# Nanobody side chains at the Alsin interface

The target is human Alsin (ALS2): GYIASLHELATTERRFYSKLSDIKSQILRPLLSLENLGTTTTVQLLQEVASRFSKLCYLIGQHGASLSSFLHGVKEARSLVILKHSSLFLDSYTEYCTSITNFLVMGGFQLLAKPAIDFLNKNQELLQDLSEVNDENTQLMEILNTLFFLPIRRLHNYAKVLLKLATCFEVASPEYQKLQDSSSCYECLALHLGRK

The starting nanobody, numbered sequentially along its chain: QVQLVETGGGLVQPGGSLRLSCTASGFTFTYYAMNWVRQAPGKGLEWLSGITPTGGDTAYADSVKGRFTISRDNAKNTLYLQMNSLQPDDTAVYFCAKGGAYFDYRDSPDAFDIWGQGTQVTVSS

A model of the two together, with the target as the first chain:
């Protein structure tokens, strides 16, 4: 029901936040601290990816905290975070996905210099664990792609949970319409970003 | 000789505007995110705004959102803060501070490694 679906959203959002935080602290920050990462253009594109990733990570953390506060009776029911943050939240996802797409179109991780490639190879088991890729034979570049497209996979999950929540209300109700509209917005965004 | 030097502070009436500048030297300015932080009399450090290395994204504390605008000119190694609609509560020493190689959204002032000496802004009738 409604409460069970909100608990699922809160639990998975907190888990997703933890995953993104680990990627930031264990991969992005150390990688960008290296000397001689690549050409000026490649490094600038990767810096943009990291900055957008950090913003998205922060917003997801705030979303998880707001869901927890609501479920423990600290926040009012009308403060459904996903509805209140829709433009800011959606813009951050779009900005991130644009940044990673731009980076990958220019050659992506393959254009990084040897010190960066060595760092990534040295950390391949960590990258595989963070990306949840189960096949041990998966190549590094595919692991990296899977890892940095995790946010797009999350958008589909948002759409599904919002639809579940909507079914807890009457079709004519304002709550149903808001949740249905939000679910459609996330699904549409996920499909557009997935085609890139 | 890593250095950040703020200029443009001064005395202004409530509702007025000021533009702060911060000139960087001794490091590759364009590689780093940059931030503005202020310290009001008797208060702690308050992060105000940050900007990505390329200037492609910015962030603001709620207290200054809509009134202050951060920008950078990477050709001149200069960071700016345009401050509009200033109020007495905005009275503080304003610092620019160097962040990391990317803008880590809502990073604590404790994370900034290079700071300017600060410029005084006083909003008073």
């Amino acid at each position: 029901g409604y409460i069970a679906s909100l608990h699922e959203l809160a639990t998975t959002e907190r888990r997703f936040y933890s995953k993104l935080s680990d990627i930031k602290s264990q991969i992005l920050r150390p990688l960008l601290s290296l000397e001689n990462l690549g050409t000026t253009t490649t490094v600038q594109l990767l810096q943009e990816v990291a900055s957008r990733f950090s913003k998205l990570c922060y917003l997801i953390g705030q979303h998880g905290a707001s869901l927890s506060s609501f479920l423990h009776g600290v926040k009012e029911a009308r403060s459904l975070v996903i509805l209140k943050h829709s433009s800011l939240f959606l813009d951050s996802y779009t900005e991130y996905c644009t940044s990673i797409t731009n980076f990958l179109v220019m050659g992506g991780f393959q254009l990084l210099a040897k010190p960066a490639i060595d760092f990534l190879n040295k950390n391949q088991e960590l990258l595989q664990d963070l990306s949840e890729v189960n096949d041990e034979n998966t190549q590094l570049m595919e692991i990296l792609n899977t890892l940095f497209f995790l946010p797009i996979r999350r958008l589909h999950n948002y759409a599904k949970v919002l639809l579940k929540l909507a079914t807890c209300f009457e079709v004519a109700s304002p709550e149903y319409q808001k949740l249905q509209d939000s679910s459609s917005c996330y699904e549409c965004l996920a499909l557009h970003l997935g085609r890139k | 000789q890593v250095q950040l030097v703020e200029t443009g502070g001064g005395l202004v009436q409530p509702g007025g505007s000021l533009r702060l500048s911060c000139t960087a030297s001794g490091f590759t300015f364009t590689y780093y995110a940059m931030n503005w932080v202020r310290q009001a009399p008797g208060k702690g450090l308050e992060w105000l705004s940050g900007i990505t290395p390329t200037g492609g994204d910015t962030a603001y504390a709620d207290s200054v959102k809509g009134r202050f605008t951060i920008s950078r000119d990477n050709a001149k190694n200069t960071l700016y803060l345009q401050m509009n609609s200033l109020q007495p509560d905005d009275t503080a020493v304003y610092f620019c501070a160097k962040g990391g190689a990317y803008f880590d959204y809502r990073d604590s002032p404790d994370a900034f490694d290079i700071w300017g000496q600060g410029t005084q802004v006083t909003v008073s009738s």

All structures and binding outcomes here are predictions, with no experimental measurements behind them.

## CDR3 near the target's Tyr58

The first variant carries Y105W. The nanobody's Tyr105 lies against the target's Lys55 and Tyr58, and its backbone hydrogen-bonds to Ser54. Predicted affinity decreases, so the starting design remains the template, the best design so far on which each variant is built. The complex cannot be modelled reliably with tryptophan, whose larger ring may fit poorly here.

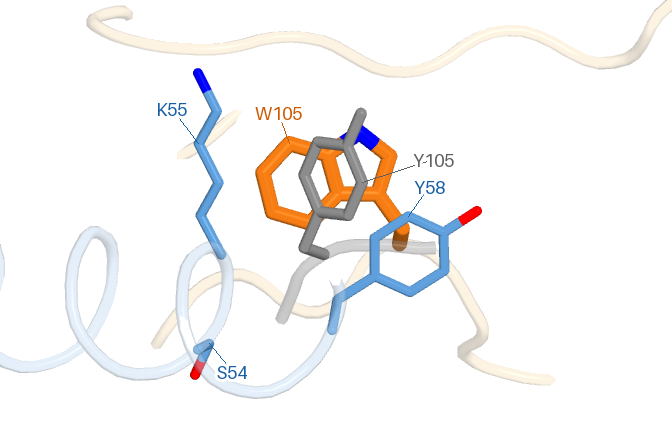
Y105W with target residues Ser54, Lys55 and Tyr58 in blue, the old side chain in gray and the new one in orange. The close-ups each come from a single predicted structure, whose polar contacts are dashed; the description keeps to bonds found in a majority of the models.

R106I replaces an arginine that rests on the target's Tyr58. The variant ranks lower and is set aside. It has no dependable binding geometry, perhaps because short, branched isoleucine cannot reach as far as arginine.

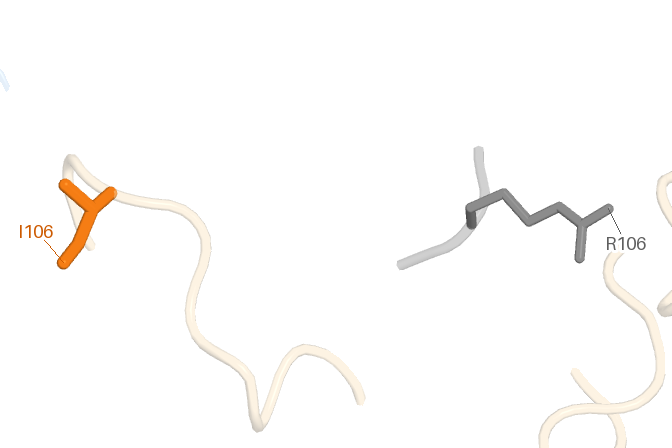
R106I, with the old binder overlaid on the new pose.

R106F puts an aromatic ring in place of the same arginine beside Tyr58. Predicted affinity increases greatly, and this variant becomes the template. Phe106 keeps the Tyr58 contact and adds the target's Tyr17, Lys24 and Cys57, while the nanobody's Tyr102 loses contact with the target's Ser54. Given the isoleucine result, the ring's reach and flat face probably matter more than hydrophobicity alone.

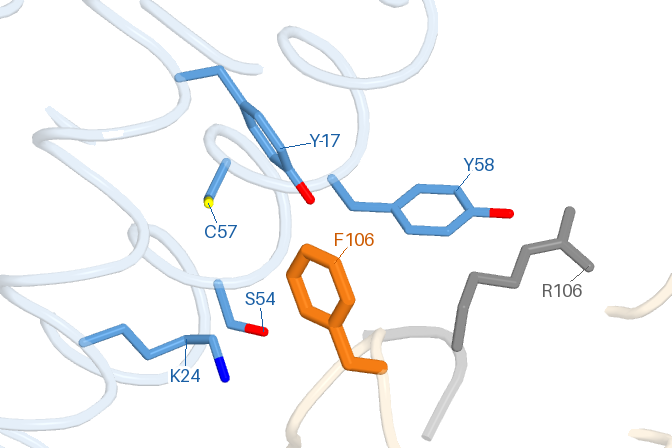
R106F with the target's Tyr17, Lys24, Ser54, Cys57 and Tyr58.

## The middle of CDR3 and position 59 of CDR2

A59F+Y105L changes Ala59, which has no lasting target contact, and Tyr105, which lies against the target's Ser54, Lys55 and Tyr58. The calculation strongly disfavors the pair, and it is dropped. No trustworthy complex emerges. Losing the ring at 105 is a plausible cause, but either mutation could be responsible.

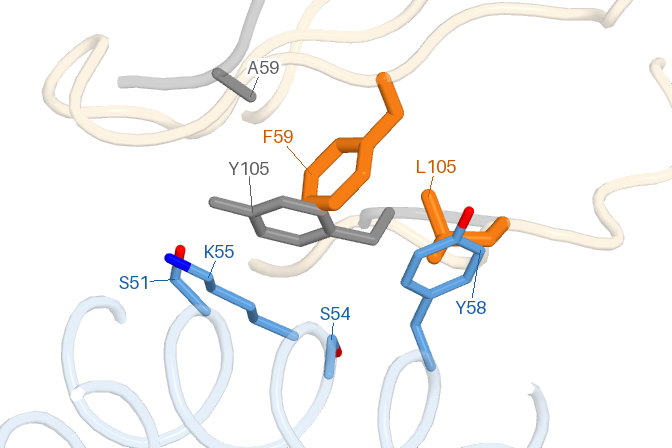
A59F+Y105L with the target's Ser51, Ser54, Lys55 and Tyr58.

D104Y+Y105D swaps that same tyrosine with its neighbor Asp104, which forms salt bridges with the target's Lys24 and Arg29 and a hydrogen bond with Ser54. The swap is predicted to be very damaging, and the template stays. The nanobody's placement becomes uncertain. Its overall composition is unchanged, which suggests that the position of the charge, the ring or both matters.

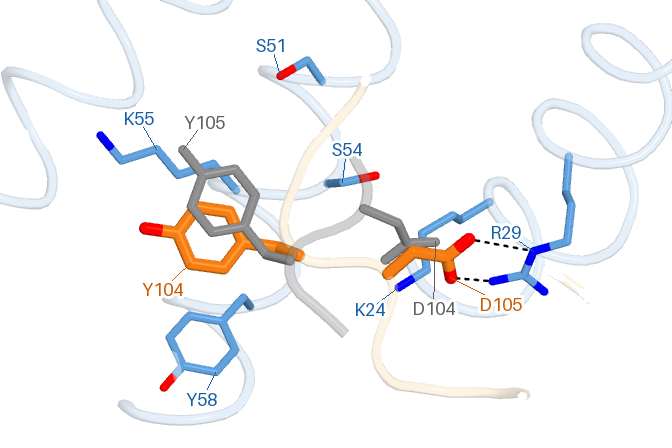
D104Y+Y105D with the target's Lys24, Arg29, Ser54, Lys55 and Tyr58.

Y102F removes the hydroxyl from a tyrosine nestled among the target's Arg29, Leu32, Ala50 and Ser51. This variant ranks far lower, so Tyr102 is kept. There is no reliable model of the new interface, and the template's contacts do not explain the loss, since they include no hydrogen bond from that hydroxyl.

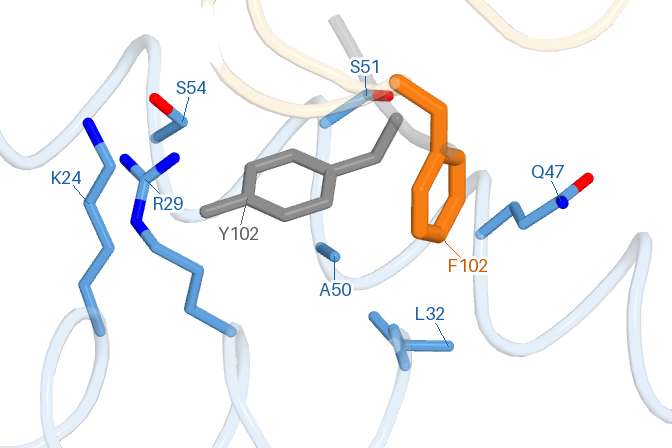
Y102F with target residues including Arg29, Leu32, Ala50 and Ser51.

A59H+Y105N places polar side chains at the unengaged Ala59 and at Tyr105, whose ring meets the target around Lys55 and Tyr58. Predicted affinity decreases sharply, and neither mutation is retained. The binding mode is unresolved. Asparagine probably covers less surface than tyrosine, although its effect cannot be separated from the histidine's.

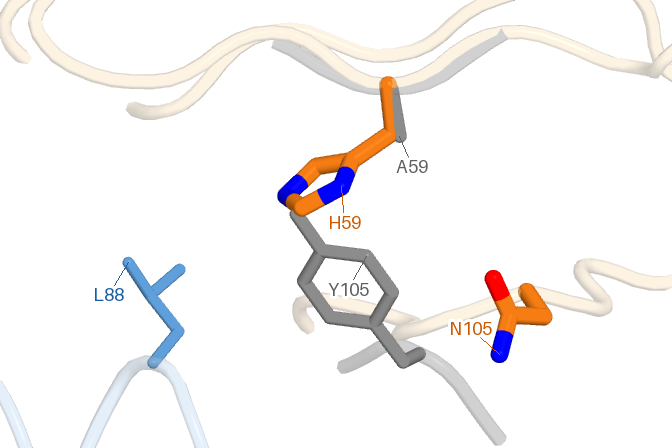
A59H+Y105N with the target's Leu88, the old binder superimposed on the new pose.

D104E lengthens by one methylene the acidic side chain that pairs with the target's Lys24 and Arg29. It is heavily disfavored by the calculation, and aspartate stays. The nanobody finds no convincing position on the target. Because the charge is preserved, the salt bridges seem to depend on exactly where the carboxylate sits.

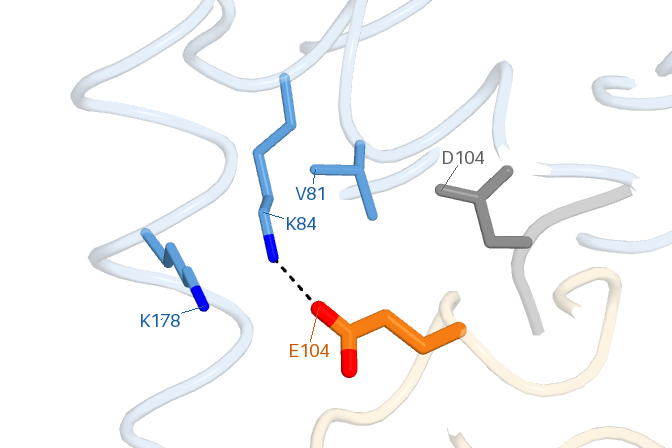
D104E with the target's Val81, Lys84 and Lys178, the old binder overlaid on the new pose.

## CDR2 and position 101 of CDR3

T54S+A59Y trims the nanobody's Thr54, which touches the target's Gln44, and enlarges Ala59, which still has no steady partner. The pair is predicted to be advantageous and joins the template. The new serine keeps the Gln44 contact, while Tyr59 only grazes the target's Ser51, Arg52 and Lys55.

Elsewhere, the nanobody's Tyr102 gains contact with the target's Gln47, and its Phe103 gains a backbone hydrogen bond to the target's Ser54. In CDR2, Gly56 loses its bond to the target's Arg52, and Asp57 loses its salt bridge to Lys55 and sits close to the target's Glu48. These mixed shifts do not clearly explain the gain, and neither mutation can be credited alone.

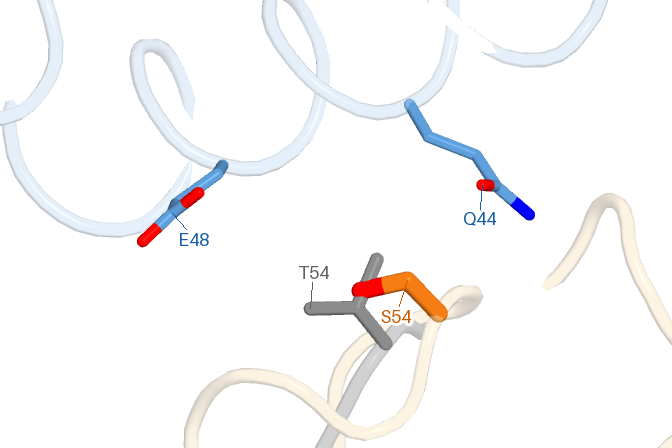
T54S with the target's Gln44 and Glu48.

D57N neutralizes an aspartate that forms a salt bridge with the target's Arg52 but also lies near the like-charged Glu48. The variant ranks far below the template and is discarded. Its complex is too uncertain to interpret. Losing the salt bridge may cost more than relieving the repulsion gains, if asparagine makes no replacement bonds.

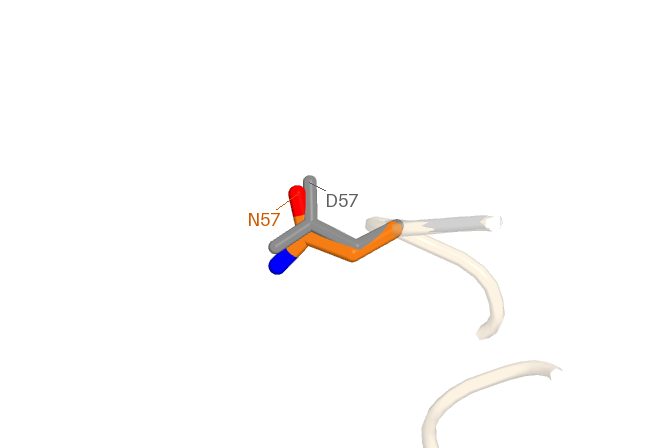
D57N, with the old binder superimposed on the new pose.

D57S+A101R changes the same aspartate along with Ala101, which touches the target's Leu32 and bonds to Gln47 through its backbone. Predicted affinity increases, and both mutations are carried forward. Ser57 hydrogen-bonds to the target's Glu48 and Arg52. Arg101 keeps alanine's contacts and adds a hydrogen bond to the backbone of Leu34, in a target loop.

The nanobody's Gly56 now also bonds to Glu48 and its Tyr59 settles against the target's Ser51 and Lys55, although Tyr31 in CDR1 loses contact with the target's Leu32 and Val43. Serine plausibly trades repulsion for hydrogen bonds while arginine extends the interface, but their separate contributions are unknown.

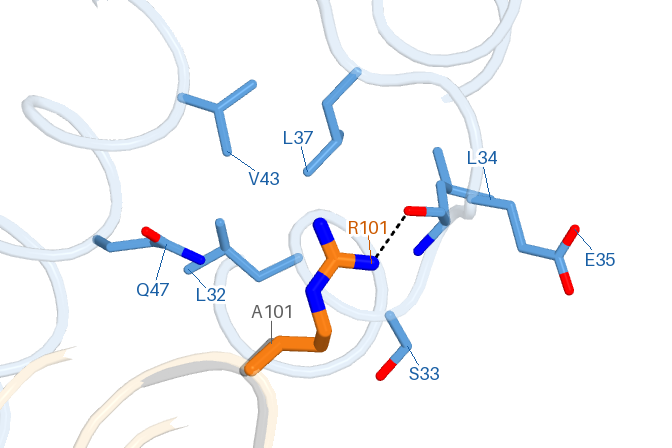
A101R with target residues including Leu32, Leu34, Glu35 and Gln47.

## CDR3 and the contacts around the target's Gln47

R101A+D104F removes both the arginine that reaches the target's Leu34 and the aspartate that pairs with Lys24 and Arg29. The combination is predicted to be severely damaging, leaving the template unchanged. No well-defined complex results. Phenylalanine cannot form salt bridges, which is a likely cause, though the missing arginine may contribute.

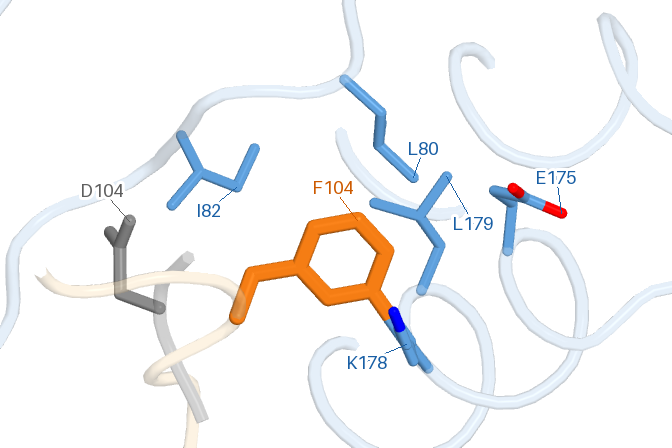
D104F with the target's Leu80, Ile82, Glu175, Lys178 and Leu179, the old binder overlaid on the new pose.

Y105V puts a small branched side chain where tyrosine meets the target's Ser54, Lys55 and Tyr58. Predicted affinity decreases steeply, so tyrosine stays. Val105 makes no persistent target contact, and the nanobody's Tyr59, Arg101 and Tyr102 shift their contacts. Valine appears too short to cover the surface that the ring occupies.

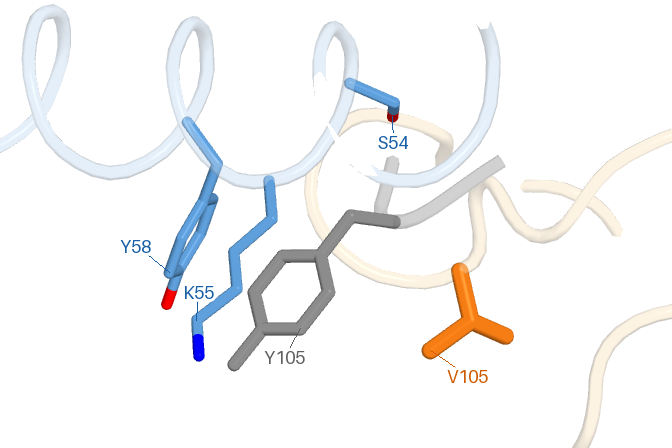
Y105V with the target's Ser54, Lys55 and Tyr58.

P53E+R101A replaces a CDR2 proline resting on the target's Gln47, together with the arginine that contacts Leu32, Leu34 and Gln47. The variant ranks much lower and is not kept. Its docking is uncertain. Glutamate might loosen the loop or repel the target's Glu48, but the loss of arginine could also be responsible.

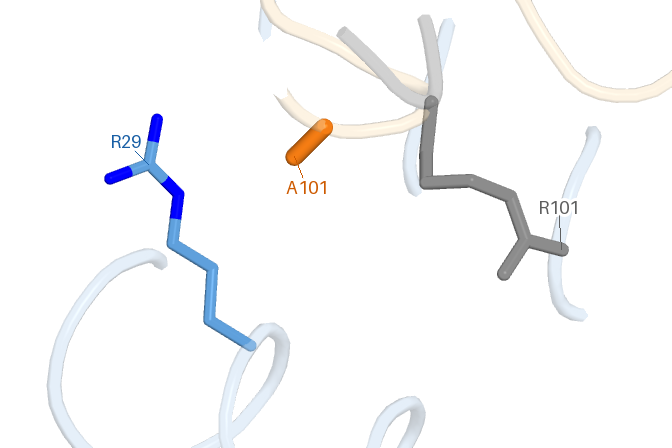
R101A with the target's Arg29, the old binder superimposed on the new pose.

## The whole interface

The best design carries T54S+D57S+A59Y+A101R+R106F. It ranks far higher than the start, and its interface is modelled with confidence.

Its sequence is: QVQLVETGGGLVQPGGSLRLSCTASGFTFTYYAMNWVRQAPGKGLEWLSGITPSGGSTYYADSVKGRFTISRDNAKNTLYLQMNSLQPDDTAVYFCAKGGRYFDYFDSPDAFDIWGQGTQVTVSS

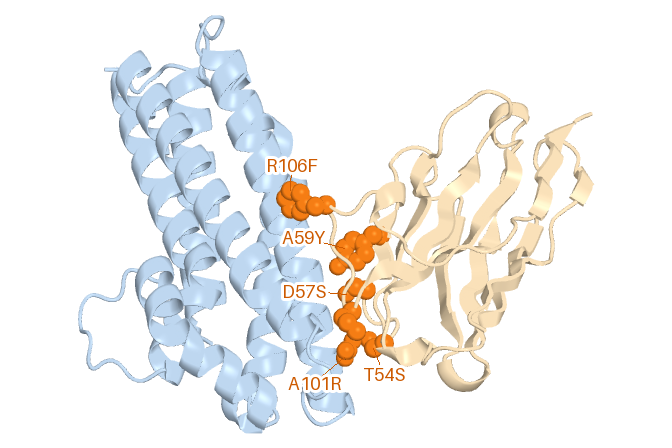
The final complex, with the target pale blue, the binder pale orange and side chains that differ from the start as orange spheres.

Against this mostly helical site, the predictions favor a CDR3 with aromatic rings around a short acidic side chain. That means tyrosine at 102 and 105, phenylalanine at 106 beside the target's Cys57 and Tyr58, and aspartate at 104 facing its Lys24 and Arg29. In CDR2 they favor small hydrogen-bonding residues near the target's Glu48 and Arg52, with support only in pairs: serine at 54 with tyrosine at 59, and serine at 57 with arginine at CDR3's position 101.

The predictions argue against enlarging or shrinking the nanobody's Tyr105 and against isoleucine at 106. They also disfavor the seemingly conservative Y102F, D104E and D57N, so chemical similarity alone is a poor guide at this site.